# Side-chain edits to a minibinder against an E2 ubiquitin-conjugating enzyme

The surface covered by the binder lay where a helix of the target, a eukaryotic E2 ubiquitin-conjugating enzyme, met two neighbouring loops. It offered nonpolar isoleucine, methionine, proline and alanine side chains, along with polar and charged groups. The 65-residue binder faced it with its second and third helices.

Target sequence: MSTSVPQKALSKIATNRLHKELKEWENNPPAGFKHRPTDNLQRWIIEVSGAPGTLYANEQFQLQVDFPEHYPMEAPQVIFIHNPPFHPHVYSNGHICLDILYDSWSPAMTVSSICISILSMLSSSTVKMRPPDNDRYVRNCRNGRSPKDTRWWFHDDKV

Starting binder sequence: PLTRPVPREEAFRMLEGFMASDDETLRDLGRQLYKLFAGGEMSLDLLNPYLRKLDKFARYFAAAQ

The predicted pose of the binder on its target:
């Protein structure tokens, strides 16, 4: 199943926060990132430029950020799309193993701080590889694309 | 930590506490929630999950100082 449930409409609090963050990006975007304008406030597409002097120098990647109804009380979903970088914490389906996107999320975090953390994660690597459990993880995500339908899983982060 | 629904009077006290916080995020979120709740746009049932998450954040913020 390609889409389980459409993202719920943004709450007023989420809308207000995202307009504030968008204005900050227009005025002072973080270095190495560009927000691509879209008609959908709930989904940001951000171009990431690999930092000079790292394994990813002169490479470009794209992040998709999907905001939940009650952002920033809950973390957004942040994934690489198209051609995810080879990195020990980046799965081939674009999922990112980074604690601030899950258990360490804080309402004080912003899209900008997420982006900077991801670039820092990329920049610190000395190898280009997938996580050791990549095939199992990605397979479980496909099998779990309907777990809320009735039966299965929680083979991903959701319980 | 909050383990049960917060009654209306306590909800207002919690929101006022967030609005007086040293943390800008707590102040801003507290003010927005207060406006919606006091203005009747948000029921106590809908407010309660927000209070739980902000209380958790406030506790984390205090512990990190």
């Amino acid at each position: 199943m390609s889409t389980s449930v459409p993202q719920k409409a943004l709450s007023k609090i989420a809308t207000n926060r995202l307009h504030k963050e968008l204005k900050e990006w227009e005025n002072n975007p973080p270095a190495g990132f560009k927000h691509r304008p879209t008609d959908n406030l709930q989904r940001w597409i951000i171009e990431v430029s690999g930092a000079p002097g790292t394994l990813y120098a002169n490479e470009q990647f794209q992040l998709q950020v999907d905001f939940p109804e009650h952002y920033p009380m809950e973390a957004p979903q942040v994934i690489f799309i198209h051609n995810p970088p080879f990195h020990p914490h980046v799965y081939s389906n674009g999922h990112i193993c980074l604690d601030i996107l899950y258990d360490s999320w804080s309402p004080a975090m912003t899209v900008s701080s997420i982006c900077i953390s991801i670039l820092s994660m990329l920049s610190s690597s000395t190898v280009k590889m997938r996580p050791p459990d990549n095939d199992r993880y990605v397979r479980n995500c496909r099998n779990g694309r309907s777990p809320k339908d009735t039966r299965w899983w929680f083979h991903d982060d959701k319980v | 930590p909050l383990t049960r629904p917060v009654p209306r009077e306590e909800a207002f006290r919690m929101l006022e506490g967030f609005m007086a916080s040293d943390d800008e995020t707590l102040r801003d979120l507290g003010r927005q929630l207060y406006k919606l709740f006091a203005g009747g746009e948000m029921s106590l049932d809908l407010l309660n999950p927000y209070l739980r998450k902000l209380d958790k954040f406030a506790r984390y913020f205090a512990a990190a100082q």

Every structure and binding outcome described here was predicted by computation, and none was measured. In each round, a script edited the running best, and the variant was compared with it.

1. T25F+Q32E scored far below the starting design. Binder T25 had rested against target P107 and A108, while binder Q32 had touched target I13 and hydrogen-bonded to target N16. The variant had no reliable pose. Added bulk or added charge could have been responsible, but the pairing left their effects unresolved.

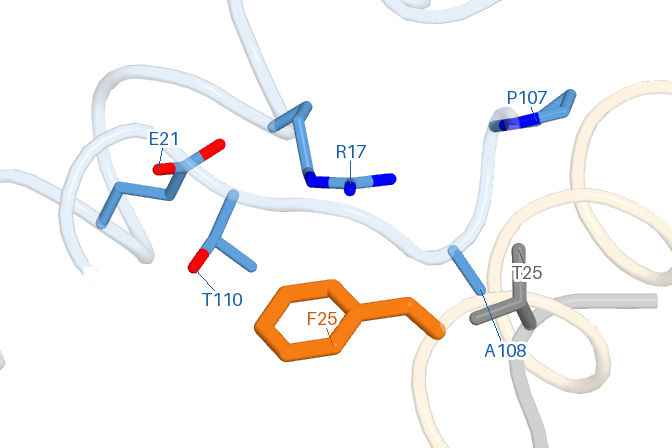
T25F near target P107 and A108, with the old side chain gray, the new one orange and target residues blue. In every panel, a dashed line is a polar contact in that particular model; the text counts only contacts that most of the models share.

2. F57E made computed binding go down sharply. The binder's phenyl ring had covered target P107 and A108, and with glutamate the model could not place the binder confidently. In this sequence background, the nonpolar contact appeared hard to spare.

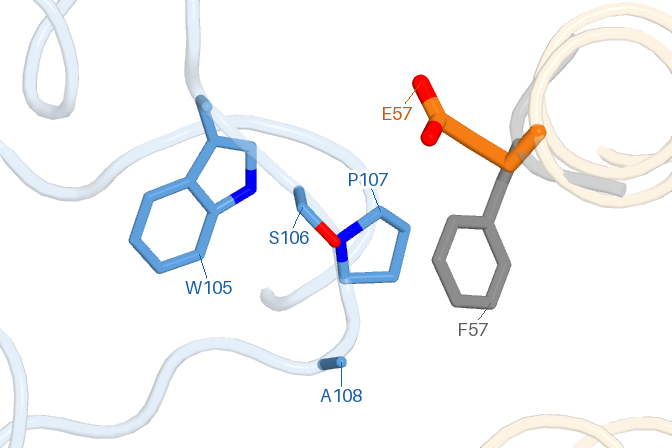
F57E laid onto the earlier pose, beside target W105, S106, P107 and A108.

3. Y50Q was predicted to be neutral, and the running best stayed unchanged. Binder Y50 had contacted target I13, H70 and M73, with a hydrogen bond to the histidine. Glutamine retained only packing against target H70, so the contacts did not explain why the exchange cost so little.

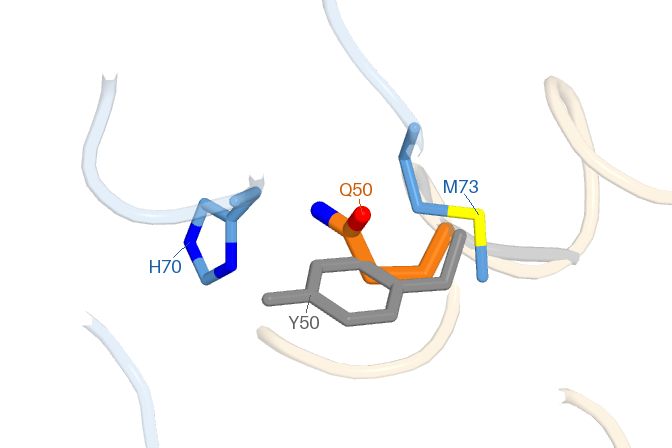
Y50Q near target H70 and M73, with the old binder laid onto the new pose.

4. L29W was predicted to destabilize the complex greatly. Binder L29 had nestled against target P72 and M73, and no dependable arrangement emerged with tryptophan. The indole was probably too large for a space that accommodated leucine.

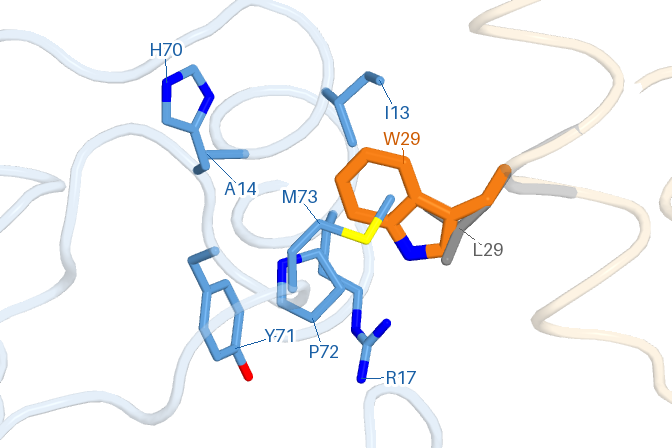
L29W laid onto the earlier pose, near target I13, P72 and M73.

5. Y50I scored far below the running best. The tyrosine's contacts with target I13, H70 and M73 gave way to an uncertain pose. Since glutamine had been tolerated, loss of the ring alone was an unlikely cause. Isoleucine lacks a polar tip and branches close to the backbone, and either feature may have suited this helical site poorly.

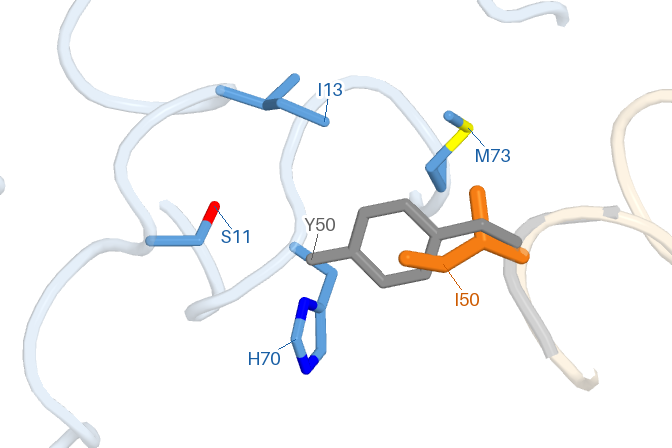
Y50I laid onto the earlier pose, beside target S11, I13, H70 and M73.

6. E24K made the design less likely to bind, by the model. Binder E24, in helix 2, had formed a salt bridge with target K20, and the variant's placement was uncertain. Reversing the charge presumably turned an attraction into a repulsion.

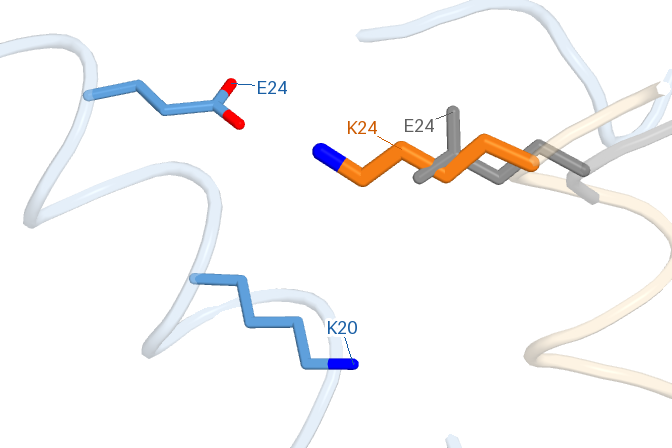
The binder edit E24K near target K20 and the target's own E24.

7. Q32Y was predicted to be strongly deleterious. Binder Q32 had lain against target I13 and N16, hydrogen-bonding to the latter, whereas tyrosine yielded no trustworthy pose. A rigid ring probably could not reproduce the fit of the slimmer, flexible glutamine.

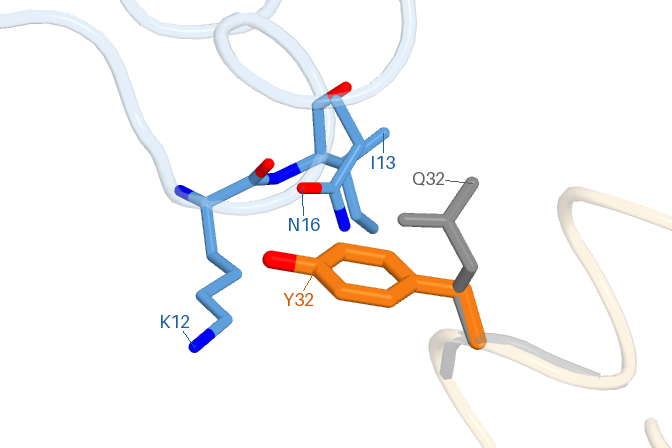
Q32Y laid onto the earlier pose, near target K12, I13 and N16.

8. With Q32M+L33Y, computed binding went down steeply. Both original binder residues had touched target I13, and the variant could not be positioned reliably. Methionine removed the amide that bonded to target N16, while tyrosine added bulk next door; either or both could have mattered.

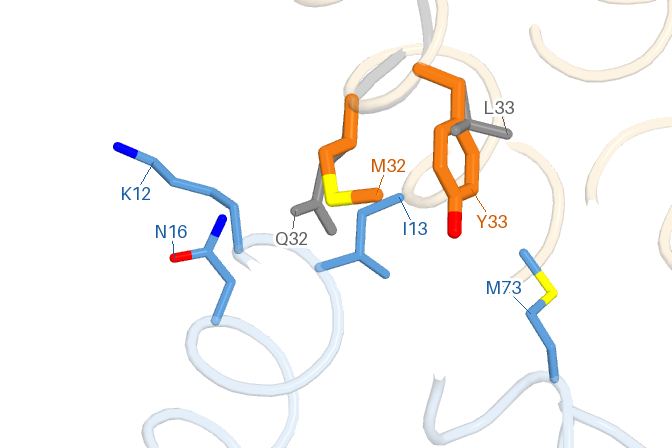
Q32M+L33Y laid onto the earlier pose, with target K12, I13, N16 and M73.

9. T25I left the design much less likely to bind, by the model. Binder T25 had sat against target P107 and A108, but isoleucine gave no convincing complex. Together with round 1, this suggested that the site favored threonine's small size or its hydroxyl over a larger hydrophobic group.

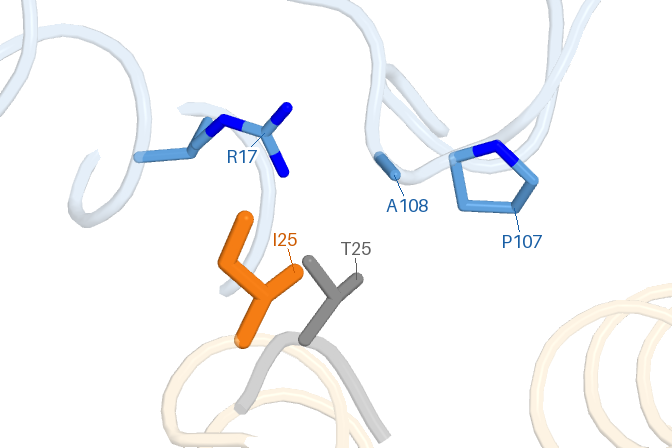
T25I beside target R17, P107 and A108.

10. L29P was predicted to be highly destabilizing to the complex. Leucine's packing against target P72 and M73 was replaced by no settled pose. Proline has a shorter reach and lacks the backbone amide hydrogen, so it may have both emptied the contact and distorted binder helix 2.

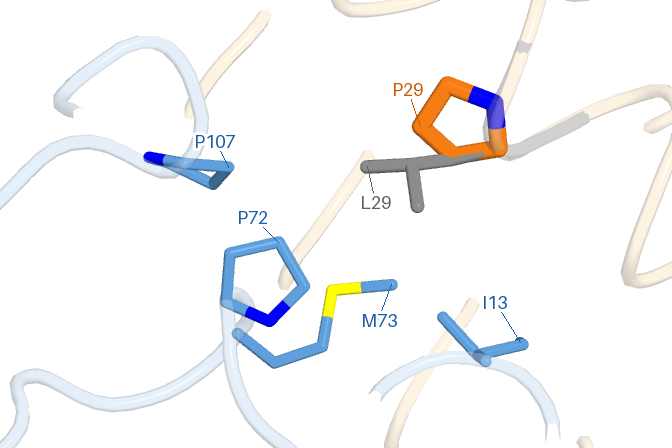
L29P laid onto the earlier pose, near target I13, P72, M73 and P107.

11. F57M scored below the running best, which was still the starting design. The pose was again uncertain, although the penalty was smaller than with glutamate. Methionine perhaps preserved some of the nonpolar character that the binder's ring had presented to target P107 and A108.

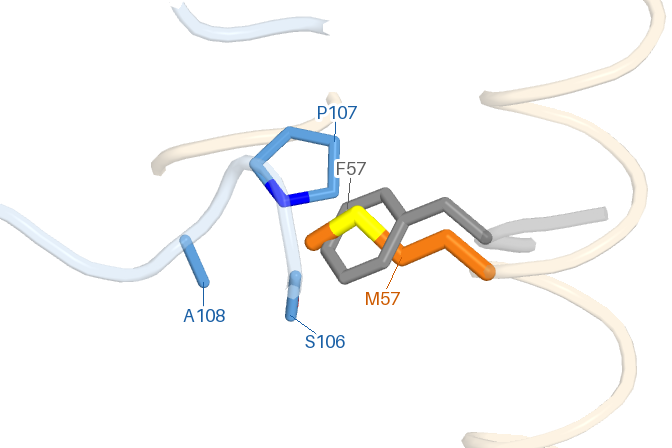
F57M beside target S106, P107 and A108.

12. K53V made computed binding go up, and the variant became the running best. Binder K53, in helix 3, had touched target M73 and formed a salt bridge with target E74. Valine kept the methionine contact without the bridge, and binder L36 gained contact with target K12. A compact nonpolar group apparently suited this spot better, perhaps because a salt bridge must repay the cost of desolvating its charges.

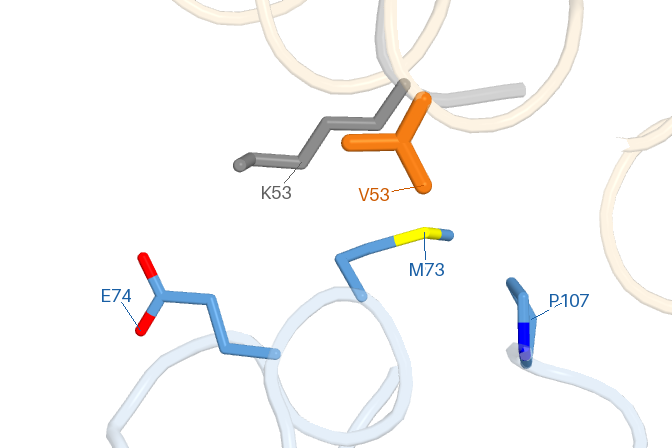
K53V near target M73, E74 and P107.

13. F57E, now made alongside V53, was predicted to be beneficial and was carried forward. Glutamate traded the ring's packing against target P107 and A108 for a hydrogen bond to target S106. Binder V53 gained contact with target P107, although binder Q32 and L36 lost packing against target N16 and K12, respectively. The same edit had scored very poorly in round 2, when only binder position 53 differed. Valine may have taken over coverage of the proline, freeing position 57 for a polar role.

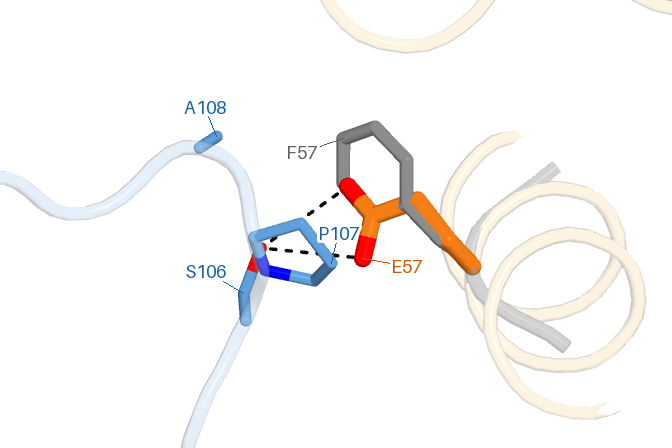
F57E beside target S106, P107 and A108.

14. K56N scored far below the running best. Binder K56, in helix 3, had only grazed target D103, yet asparagine left the pose in doubt. Lost charge attraction or asparagine's low helix propensity may have contributed, but so faint a contact did not explain so large a drop.

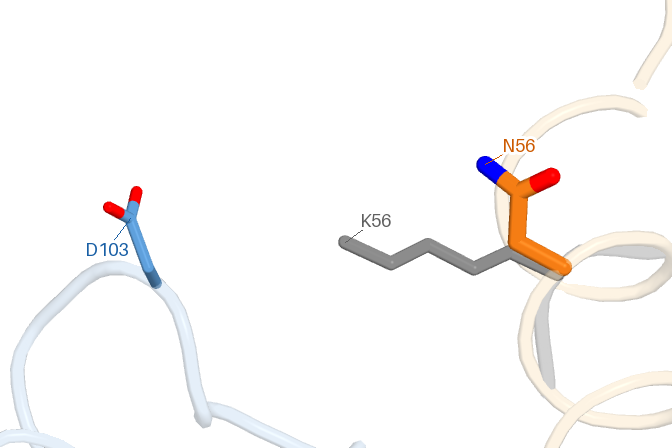
K56N laid onto the earlier pose, near target D103.

15. Y60R was predicted to stabilize the complex and joined the running best. Binder Y60, late in helix 3, had made no consistent contact, whereas arginine brushed target S106. Its long side chain may have brought hydrogen-bond donors within reach of that loop.

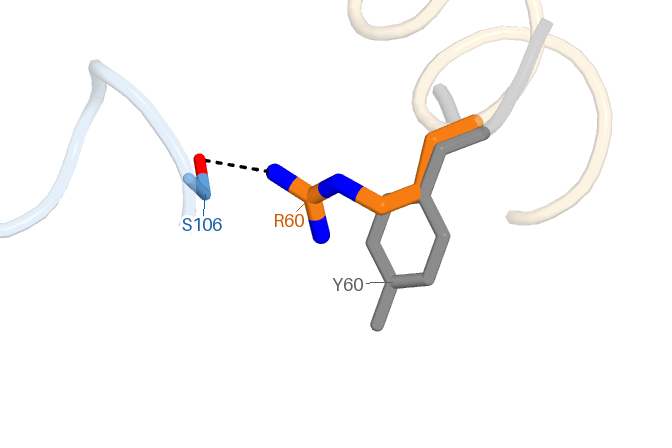
Y60R near target S106.

16. L33I+L47V scored above the running best, and both edits were kept. Binder position 33 went from packing against target I13 to lightly touching target I13 and M73, and binder L29 gained contact with target P107. Binder position 47, in helix 3, had no persistent target contact before or after. Subtle repacking of the helices was plausible, but neither edit could be credited alone.

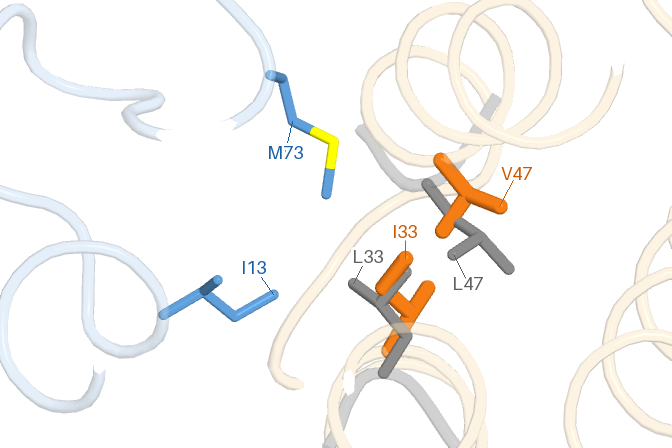
L33I+L47V with target I13 and M73.

17. Q32L was predicted to be deleterious and was dropped. Leucine lay against target I13 and N16 but could not make glutamine's hydrogen bond to the asparagine, and binder L29 lost contact with target P107. Every variant replacing binder Q32 had scored lower, consistent with a preference for a neutral amide there.

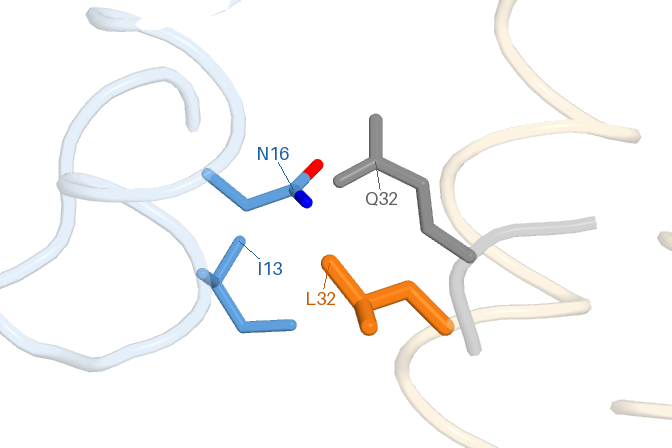
Q32L beside target I13 and N16.

18. R59Q left computed binding essentially unchanged and was not retained. Neither side chain at this position in binder helix 3 engaged the target steadily, which fitted the neutral result.

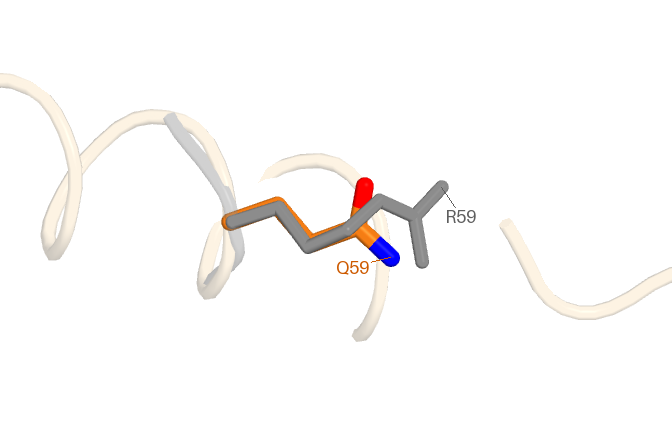
R59Q, with no target residue close enough to be drawn.

The best design overall came from round 16 and carried L33I+L47V+K53V+F57E+Y60R. It scored far above the start, and its interface was predicted with confidence.

Final binder sequence: PLTRPVPREEAFRMLEGFMASDDETLRDLGRQIYKLFAGGEMSLDLVNPYLRVLDKEARRFAAAQ

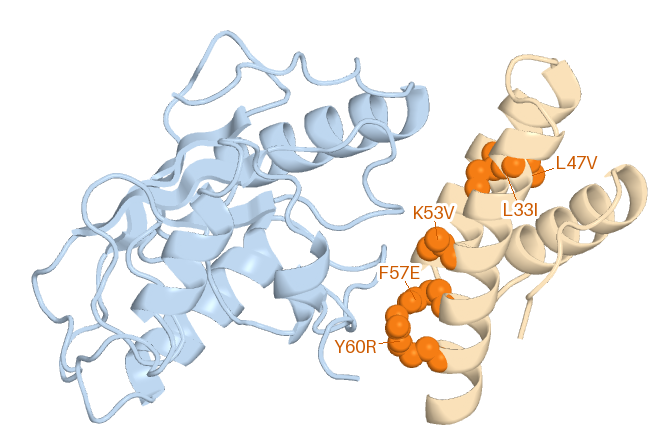
The final complex, with the target pale blue, the binder pale orange and side chains that differ from the start as orange spheres.

Against this target, the predictions favored a closely fitted nonpolar centre with polar partners around it. On binder helix 2, that meant a small T25 against target P107 and A108, a leucine at position 29 against target P72, M73 and P107, and the Q32 amide bonded to target N16. In the final model, binder L36 also covered target K12 and I13, and binder E41, in a loop, formed a salt bridge with that lysine.

On helix 3, binder Y50, V53 and L54 gathered around target M73. Binder position 50 accepted tyrosine or glutamine beside target H70, and position 53 favored valine over lysine. With that valine present, the polar binder residues E57 and R60 were favored, and both hydrogen-bonded to target S106 in the final model.

The predictions argued against giving the binder larger hydrophobic groups at 25 or 29, proline at 29, a substitute for glutamine at 32, isoleucine at 50, lysine at 24 or asparagine at 56. They also disfavored removing the binder's F57 ring while lysine remained at 53.